The target was the ribosome hibernation promoting factor from Kiritimatiellota.

Target sequence: MQVHITGRHVEISDGIREHIYGKVERTLIDFPRVEDVRIILELQKLVHTAEVLVQGKKIHVEGKASSENMYTSIDDALTKAESQLRKQHQKVQDIHHHPAS

Starting nanobody, numbered sequentially rather than by an antibody scheme: QVQLQESGGGLVQAGGSLRLSCAASGQTSSIRAMGWFRQAPGKEREFVALIYRSITATYYADSVQGRFTISRDNAETTVYLQMNSLKPEDTAVYYCAAADPSRYPGRNDMDYWGQGTQVTVSS

The two are predicted to dock like this:
């Protein structure tokens, strides 16, 4: 999978990049159909926002979080994206287990 | 637990090449990143290269960029460091390291370390 990180009014340091890659590795391990993860980081005044878009074959989910700490916002946004990804995965499985009218 | 064993170190002339291997054993399914570090006499251990398991990304220290290549076996938890155009300043003990998924895997967050293998580059 590919990971793309964009900063808006914030520098993408090696520390931030490695944190994102490590968190993505831990969070998305169970979803081998994920092909692309796009992460947009923004600092506006004292609000750190992370927005995550996860894409793949039949995959399109997102997560967004804001806090006073960019690392916290990244973690929360990825957790929300993972939650959406699990929800979509269950929905596809439920369709397969329901009668094909 | 994970155990790491380096191999492939030795003596090589400047301009030469050497390939290091690191075999991981134990609970290796938990490993999310592996890397190489080195320590020269009288210096602190420094980062050399890092590779992630699922993400298509590799990282290199500036001093080795373009000369060293980190790779891994697709089905195994073995990583390699191909070292080309070697210089005397590359002389060091090279350590393999690995990071667990319950932690944040990055160059500063390695959970497991090998014993090291000596690389000596002569002029």
């Amino acid at each position: 999978m590919q990971v793309h990180i964009t900063g808006r009014h914030v520098e993408i340091s090696d520390g931030i990049r490695e944190h994102i890659y490590g968190k993505v590795e831990r969070t998305l391990i169970d979803f081998p159909r994920v092909e692309d993860v796009r992460i947009i980081l923004e600092l506006q005044k004292l609000v750190h926002t992370a927005e995550v878009l996860v894409q793949g074959k039949k995959i399109h989910v997102e997560g967004k979080a804001s806090s006073e700490n960019m690392y916290t916002s990244i973690d929360d946004a990825l957790t929300k994206a993972e939650s959406q990804l699990r929800k979509q995965h269950q929905k596809v499985q439920d369709i397969h287990h329901h009668p094909a009218s | 637990q994970v155990q790491l064993q380096e191999s492939g170190g030795g003596l090589v002339q400047a301009g030469g090449s050497l390939r290091l291997s690191c075999a991981a054993s134990g609970q290796t399914s938990s490993i999310r990143a592996m890397g190489w570090f080195r320590q020269a006499p009288g210096k602190e251990r420094e980062f050399v290269a890092l590779i992630y398991r699922s993400i298509t990304a590799t990282y290199y220290a500036d001093s080795v960029q373009g000369r060293f290549t980190i790779s891994r076996d697709n089905a195994e938890t073995t990583v390699y460091l191909q070292m080309n155009s070697l210089k005397p300043e590359d002389t060091a003990v090279y350590y393999c390291a690995a990071a667990d998924p319950s932690r944040y895997p990055g160059r500063n967050d390695m959970d497991y370390w090998g014993q090291g293998t000596q690389v000596t580059v002569s002029s």

All structures and binding effects described here were computed, and none were measured.

## Trial 1: T56P and A57I

In the binder's CDR2, T56 formed a backbone hydrogen bond with target M1, and A57 lay against target Y21. With T56P and A57I, the design ranked far worse than the parent, the best design so far, which was here the starting nanobody. No reliable pose emerged. Proline lacks an amide hydrogen and may have disrupted the backbone pairing, while isoleucine may have crowded Y21.

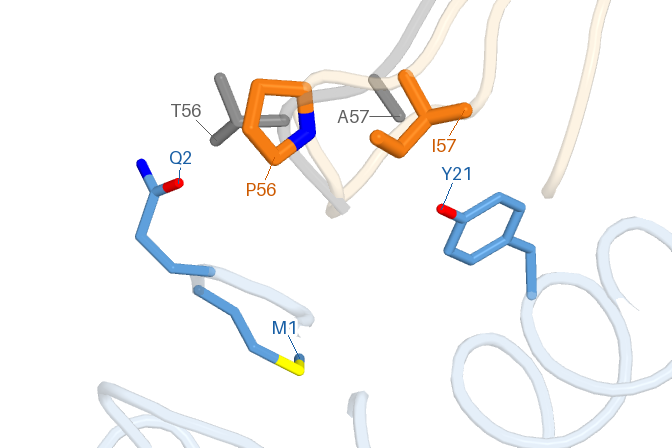
T56P and A57I near target M1, Q2 and Y21, with old side chains gray, new ones orange and target residues blue. The close-ups each come from a single predicted structure, whose polar contacts are dashed; the description keeps to bonds found in a majority of the models.

## Trial 2: R32K and S102D

R32K changed a CDR1 residue resting on target E25 and I29, and S102D a CDR3 residue that grazed target R26. The calculation disfavored the pair and left the binding mode uncertain. Lysine kept the charge, but may have been a poor substitute for arginine's broad, flat guanidinium group.

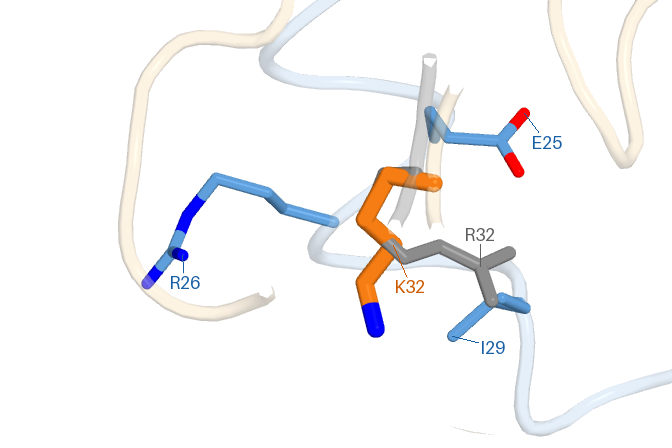
R32K beside target E25, R26 and I29.

## Trial 3: R53N and T56S

Both substitutions fell in CDR2, where the backbone of R53 bonded to target E25 and that of T56 to target M1. The variant ranked lower and could not be placed with confidence. Either new residue could in principle keep those bonds, so the original side chains may have helped support the loop.

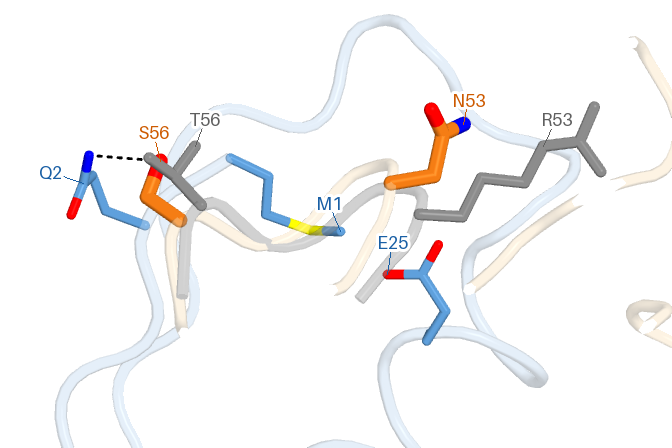
R53N and T56S near target M1, Q2 and E25.

## Trial 4: Y104F and R107L

In CDR3, Y104 covered target H19 and G22, and R107 engaged target E18 through a salt bridge, a backbone hydrogen bond and packing. The modelled interface deteriorated with Y104F and R107L, and no dependable pose was found. Phenylalanine removed only a hydroxyl, whereas leucine could not form the salt bridge, making R107L the likelier cause.

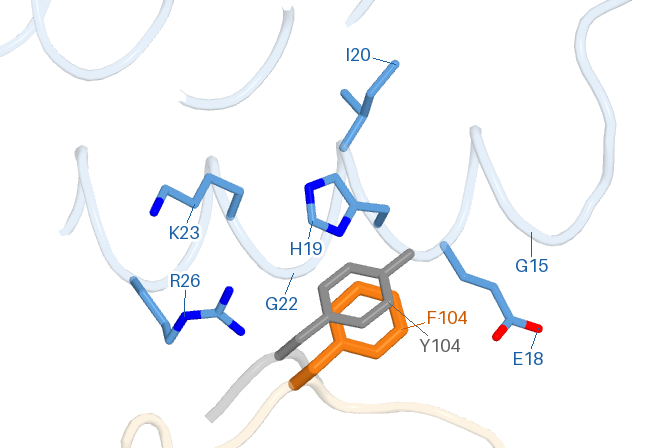
Y104F among target E18, H19, G22, K23 and R26.

## Trial 5: R103W and Y104T

R103W replaced a residue that only brushed target R26, while Y104T removed the ring from target H19 and G22. By the model, this design was less likely to bind. Its pose was unresolved, leaving open whether the bulky tryptophan or the polar threonine was responsible.

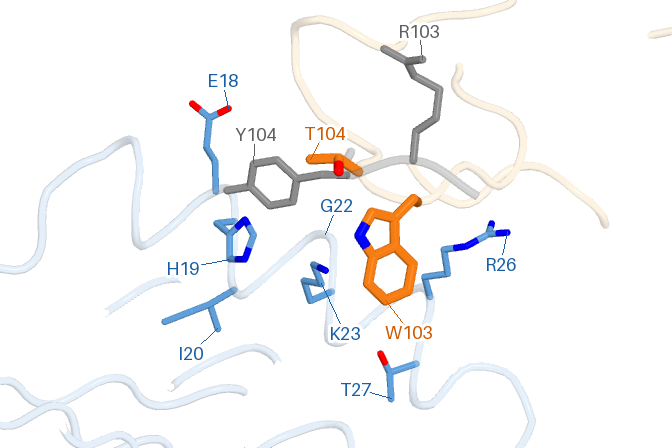
R103W and Y104T near target H19, G22, K23 and R26.

## Trial 6: P101V and Y104V

P101V altered a CDR3 residue in faint contact with target R26, and Y104V again replaced the tyrosine over target H19 and G22. The design ranked better and became the parent.

V101 packed against target I29 and hydrogen-bonded through its backbone to target R26. V104 settled on target G22 and K23, and binder P105 gained contact with target E25. Glycine leaves an exposed patch on a helix, and compact nonpolar residues may have let the loop fit this region more closely. Neither valine was tested alone.

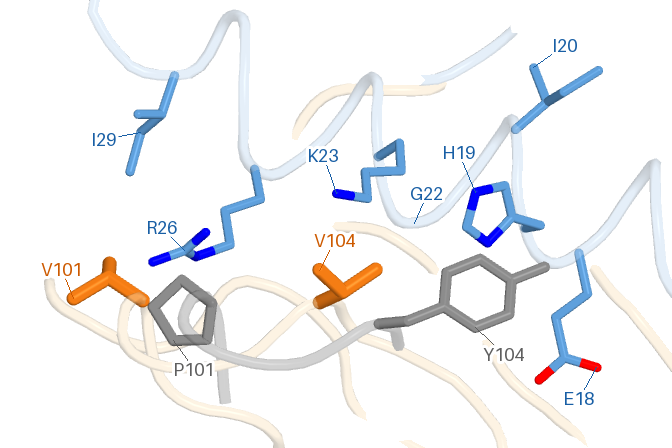
P101V and Y104V along target G22, K23, R26 and I29.

## Trial 7: I55V and R107D

I55V shortened a CDR2 side chain nestled among target V3, Y21, V24 and E25, and R107D reversed the charge paired with target E18. This combination ranked far lower, with no trustworthy pose. Valine removed just one carbon, whereas aspartate set one acid against another, so repulsion from E18 was the more plausible explanation.

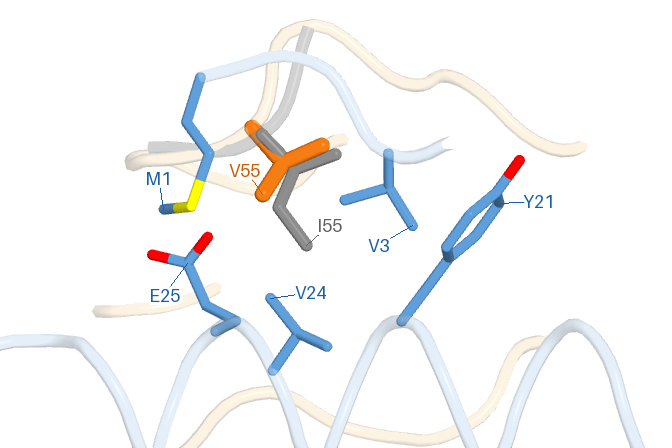
I55V overlaid on the parent's pose, with target M1, V3, Y21, V24 and E25.

## Trial 8: Y52K and P105R

Binder Y52 lay across target Y21 and E25, and P105 sat on target G22 and E25. Y52K with P105R was strongly disfavored by the calculation, which settled on no clear binding mode. Although both added positive charge near E25, long flexible side chains probably could not reproduce the close packing of the rings.

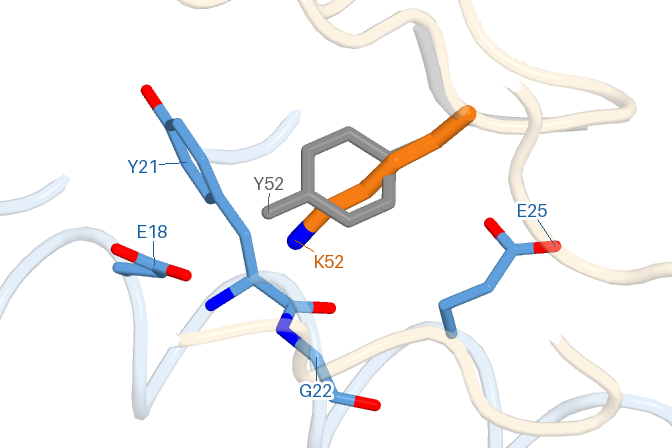
Y52K overlaid on the parent's pose, with target E18, Y21, G22 and E25.

## Trial 9: V104D and G106Y

V104D put an acid where valine contacted target G22 and K23, and G106Y enlarged a CDR3 residue that scarcely reached target E18. The variant ranked worse.

Nevertheless, D104 formed a salt bridge with target R26, and Y106 both packed against and hydrogen-bonded to target H19. These gains may not have repaid the loss of nonpolar cover over G22 or of glycine's backbone freedom.

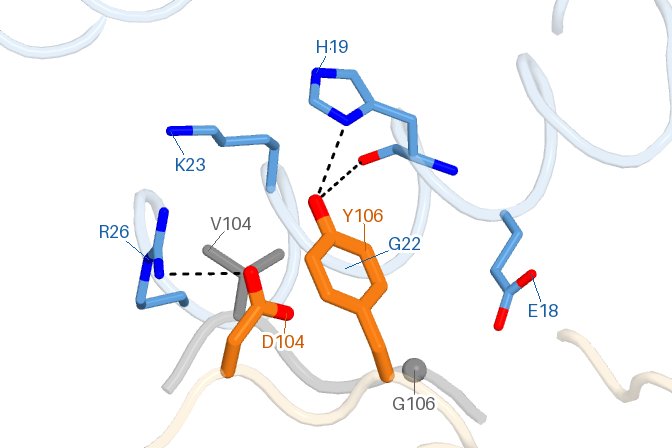
V104D and G106Y facing target H19, G22, K23 and R26.

## Trial 10: S54L and I55D

Binder S54 paired its backbone with target M1 and bonded to target E25 through both backbone and hydroxyl. Its neighbor I55 occupied the patch around target V3, Y21 and V24. After S54L and I55D, the modelled interface deteriorated sharply and the pose became uncertain. Burying aspartate on a nonpolar surface, next to the acidic E25, was probably the greater cost.

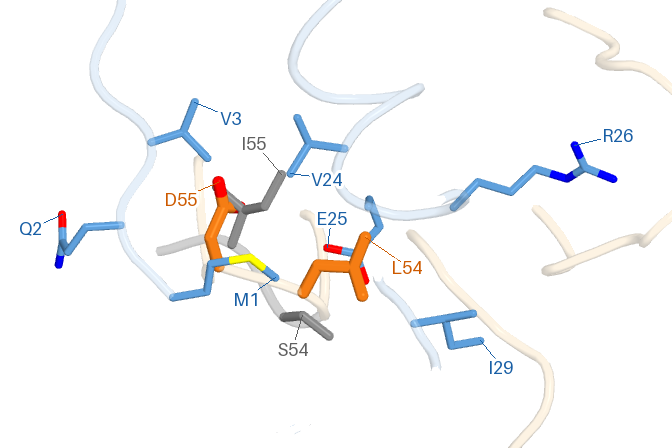
S54L and I55D overlaid on the parent's pose, with target M1, V3, V24 and E25.

## Trial 11: Y52S and S102L

Y52S removed the ring lying on target Y21 and E25, and S102L enlarged a residue at the fringe of target R26. The model judged the design much less likely to bind and gave no firm pose. Together with trial 8, this suggested that the tyrosine's packing mattered, though a second substitution accompanied its loss each time.

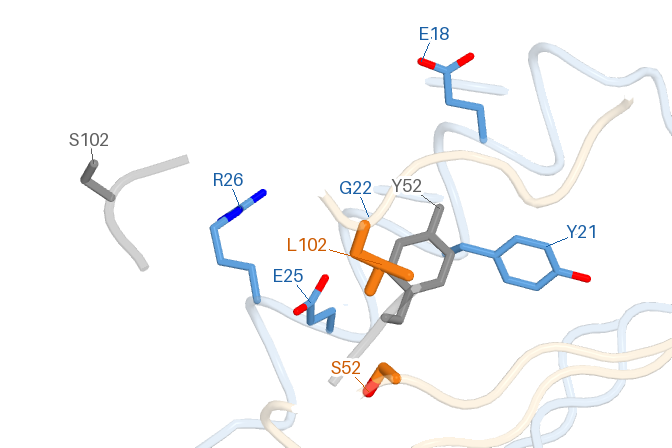
Y52S and S102L near target Y21, E25 and R26.

## Trial 12: I55V and D109N

I55V again trimmed the residue against target V3, Y21, V24 and E25, now alongside D109N at a CDR3 position with no persistent target contact. The modelled interface improved, and both substitutions were carried forward.

V55 preserved that packing and the backbone bond to E25, and also reached target M1, while N109 stayed out of steady contact. The gain could have come from a better fit at 55 or an indirect effect of neutralizing 109. Valine's acceptability here further implicated R107D in trial 7.

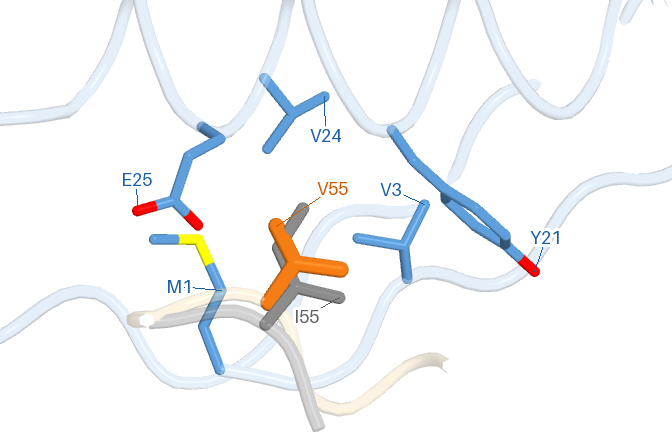
I55V among target M1, V3, Y21, V24 and E25.

## Trial 13: Y59N and R107Y

In the new parent, Y59 of CDR2 leaned on target E18, the salt-bridge partner of R107. With Y59N and R107Y, the design ranked far worse.

N59 only skimmed target E18 and Y21. Y107 retained the packing and backbone bond to E18 but not the salt bridge, suggesting that contact without a complementary charge was insufficient.

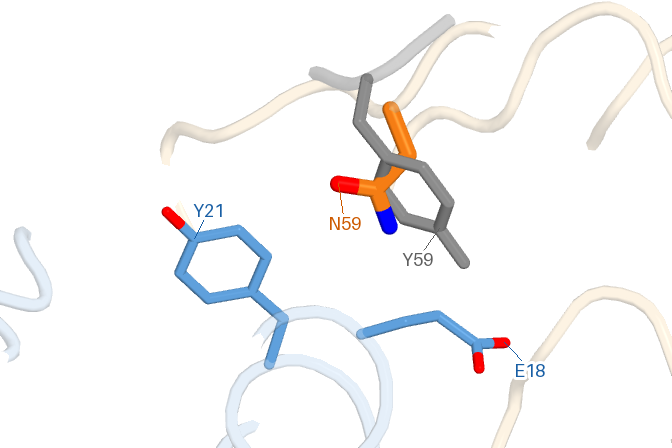
Y59N beside target E18 and Y21.

## Trial 14: R53K and A57M

R53K changed a residue that by now made only marginal contact with target E25, and A57M lengthened the side chain on target Y21. The pair ranked lower. K53 and M57 made essentially the same contacts as their predecessors, so these did not explain the decline.

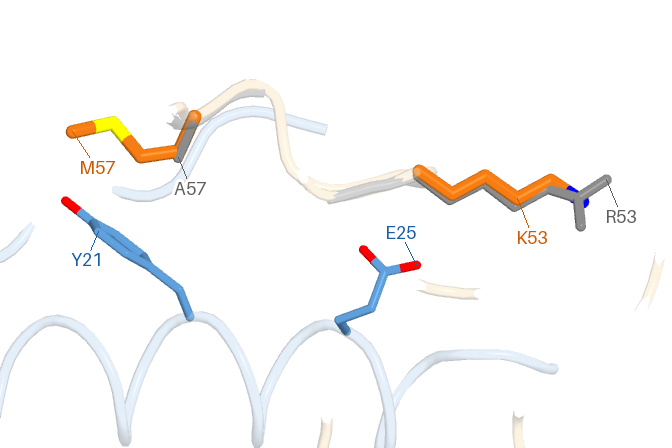
R53K and A57M near target Y21 and E25.

## Trial 15: L50Y and R53K

L50Y enlarged a CDR2 residue at the edge of target E18, while R53K again replaced the arginine grazing target E25. The calculation heavily disfavored this variant and could not place it reliably. Since R53K had allowed a defined pose in trial 14, crowding by the tyrosine may have caused the additional damage.

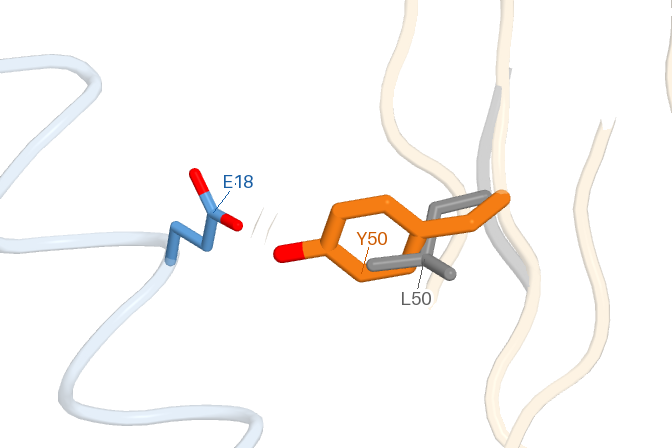
L50Y overlaid on the parent's pose, with target E18.

## Trial 16: S54K and Y59S

S54K replaced the serine bonded to target M1 and E25, and Y59S removed the ring resting on target E18. This design ranked higher and became the parent.

K54 gave up the side-chain hydrogen bond to E25 but kept the backbone bonds to M1 and E25, so the hydroxyl appeared dispensable. S59 hydrogen-bonded to E18 while still packing against it. Binder R107 lost its backbone bond to E18 but retained the salt bridge. A short hydrogen-bond donor beside one glutamate and added positive charge near the other may both have helped, though their contributions were not separated.

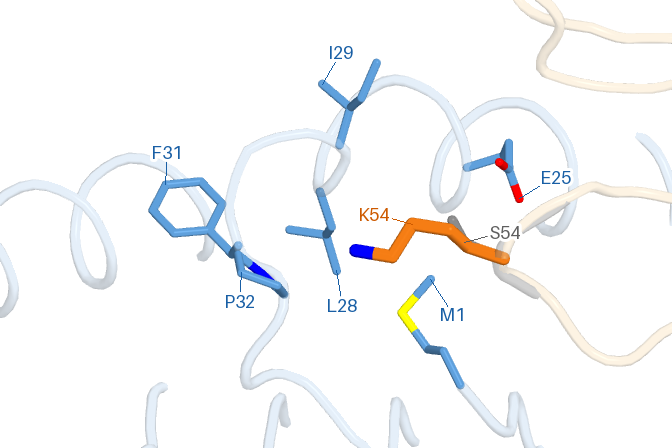
S54K near target M1, E25, I29 and P32.

## Trial 17: R103Y and R107H

R103Y changed the residue brushing target R26, and R107H the one salt-bridged to target E18. Predicted binding became much less likely, and no convincing pose remained. Histidine is shorter than arginine and mostly uncharged at neutral pH, so it probably failed to sustain the bridge.

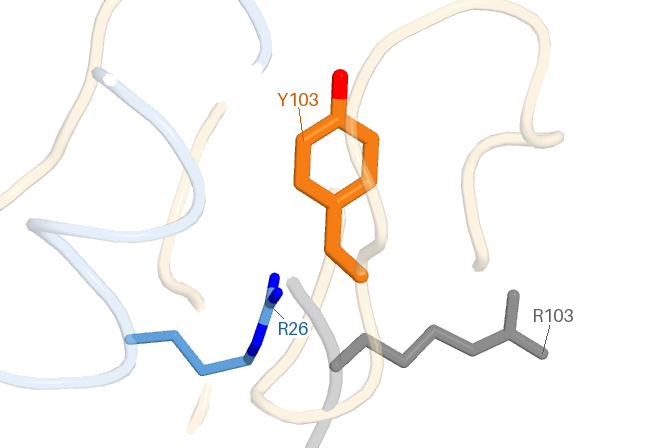
R103Y beside target R26.

## Trial 18: V55I and V104P

V55I restored isoleucine against target V3, Y21, V24 and E25, and V104P replaced the valine now touching target G22, K23 and R26. The variant ranked far below the parent.

P104 kept the same partners, while I55 lost its packing on E25 but kept the backbone bond. Binder K54 gained contact with target I29 as V101 lost it. These modest shifts did not readily explain so large a decline. Because isoleucine had served in earlier parents, proline's constraint on CDR3 was a reasonable suspect.

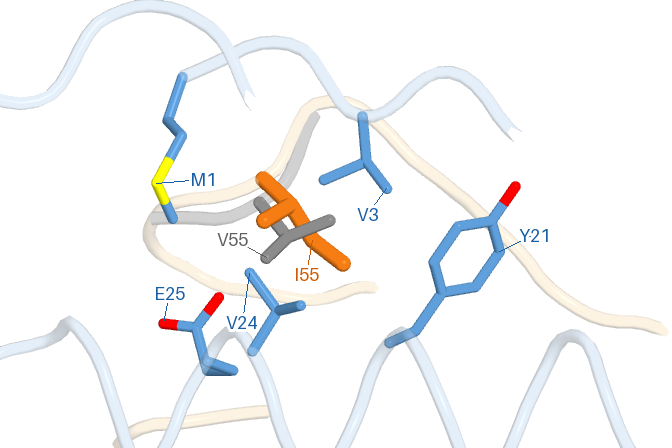
V55I among target M1, V3, Y21, V24 and E25.

## The resulting design

The best design was that of trial 16, carrying S54K, I55V, Y59S, P101V, Y104V and D109N. It ranked far better than the starting nanobody, and its interface was predicted with confidence.

Final sequence: QVQLQESGGGLVQAGGSLRLSCAASGQTSSIRAMGWFRQAPGKEREFVALIYRKVTATSYADSVQGRFTISRDNAETTVYLQMNSLKPEDTAVYYCAAADVSRVPGRNNMDYWGQGTQVTVSS

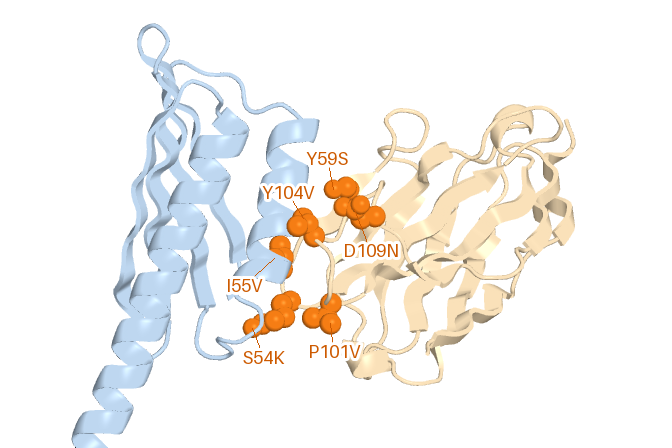
The final complex, with the target pale blue, the binder pale orange and side chains that differ from the start as orange spheres.

## What the predictions favored

The predictions favored a binder that covered the target helix from E18 to R26 and paired with target M1 through the backbones of residues 54 and 56. The preferred design held a branched nonpolar residue at 55 against target V3, Y21 and V24, with the aromatic Y52 and small A57 on Y21. In CDR3, compact V104 and P105 covered target G22, and V101 reached target I29.

The target's glutamates were best met by positive charges and hydrogen-bond donors. E25 received backbone bonds from binder 54 and 55 and a salt bridge from R32, while E18 received a hydrogen bond from S59 and a salt bridge from R107. Binder D62 remained near target D14, a possible repulsion that went untested.

Because substitutions came in pairs, the cautions were inferences. Every variant that replaced R107, Y52 or R53 ranked lower. The calculation also disfavored designs with acids at 55 or 104, prolines at 56 or 104, or bulkier residues at 50, 57 or 103, and new salt bridges or hydrogen bonds did not by themselves ensure a higher rank.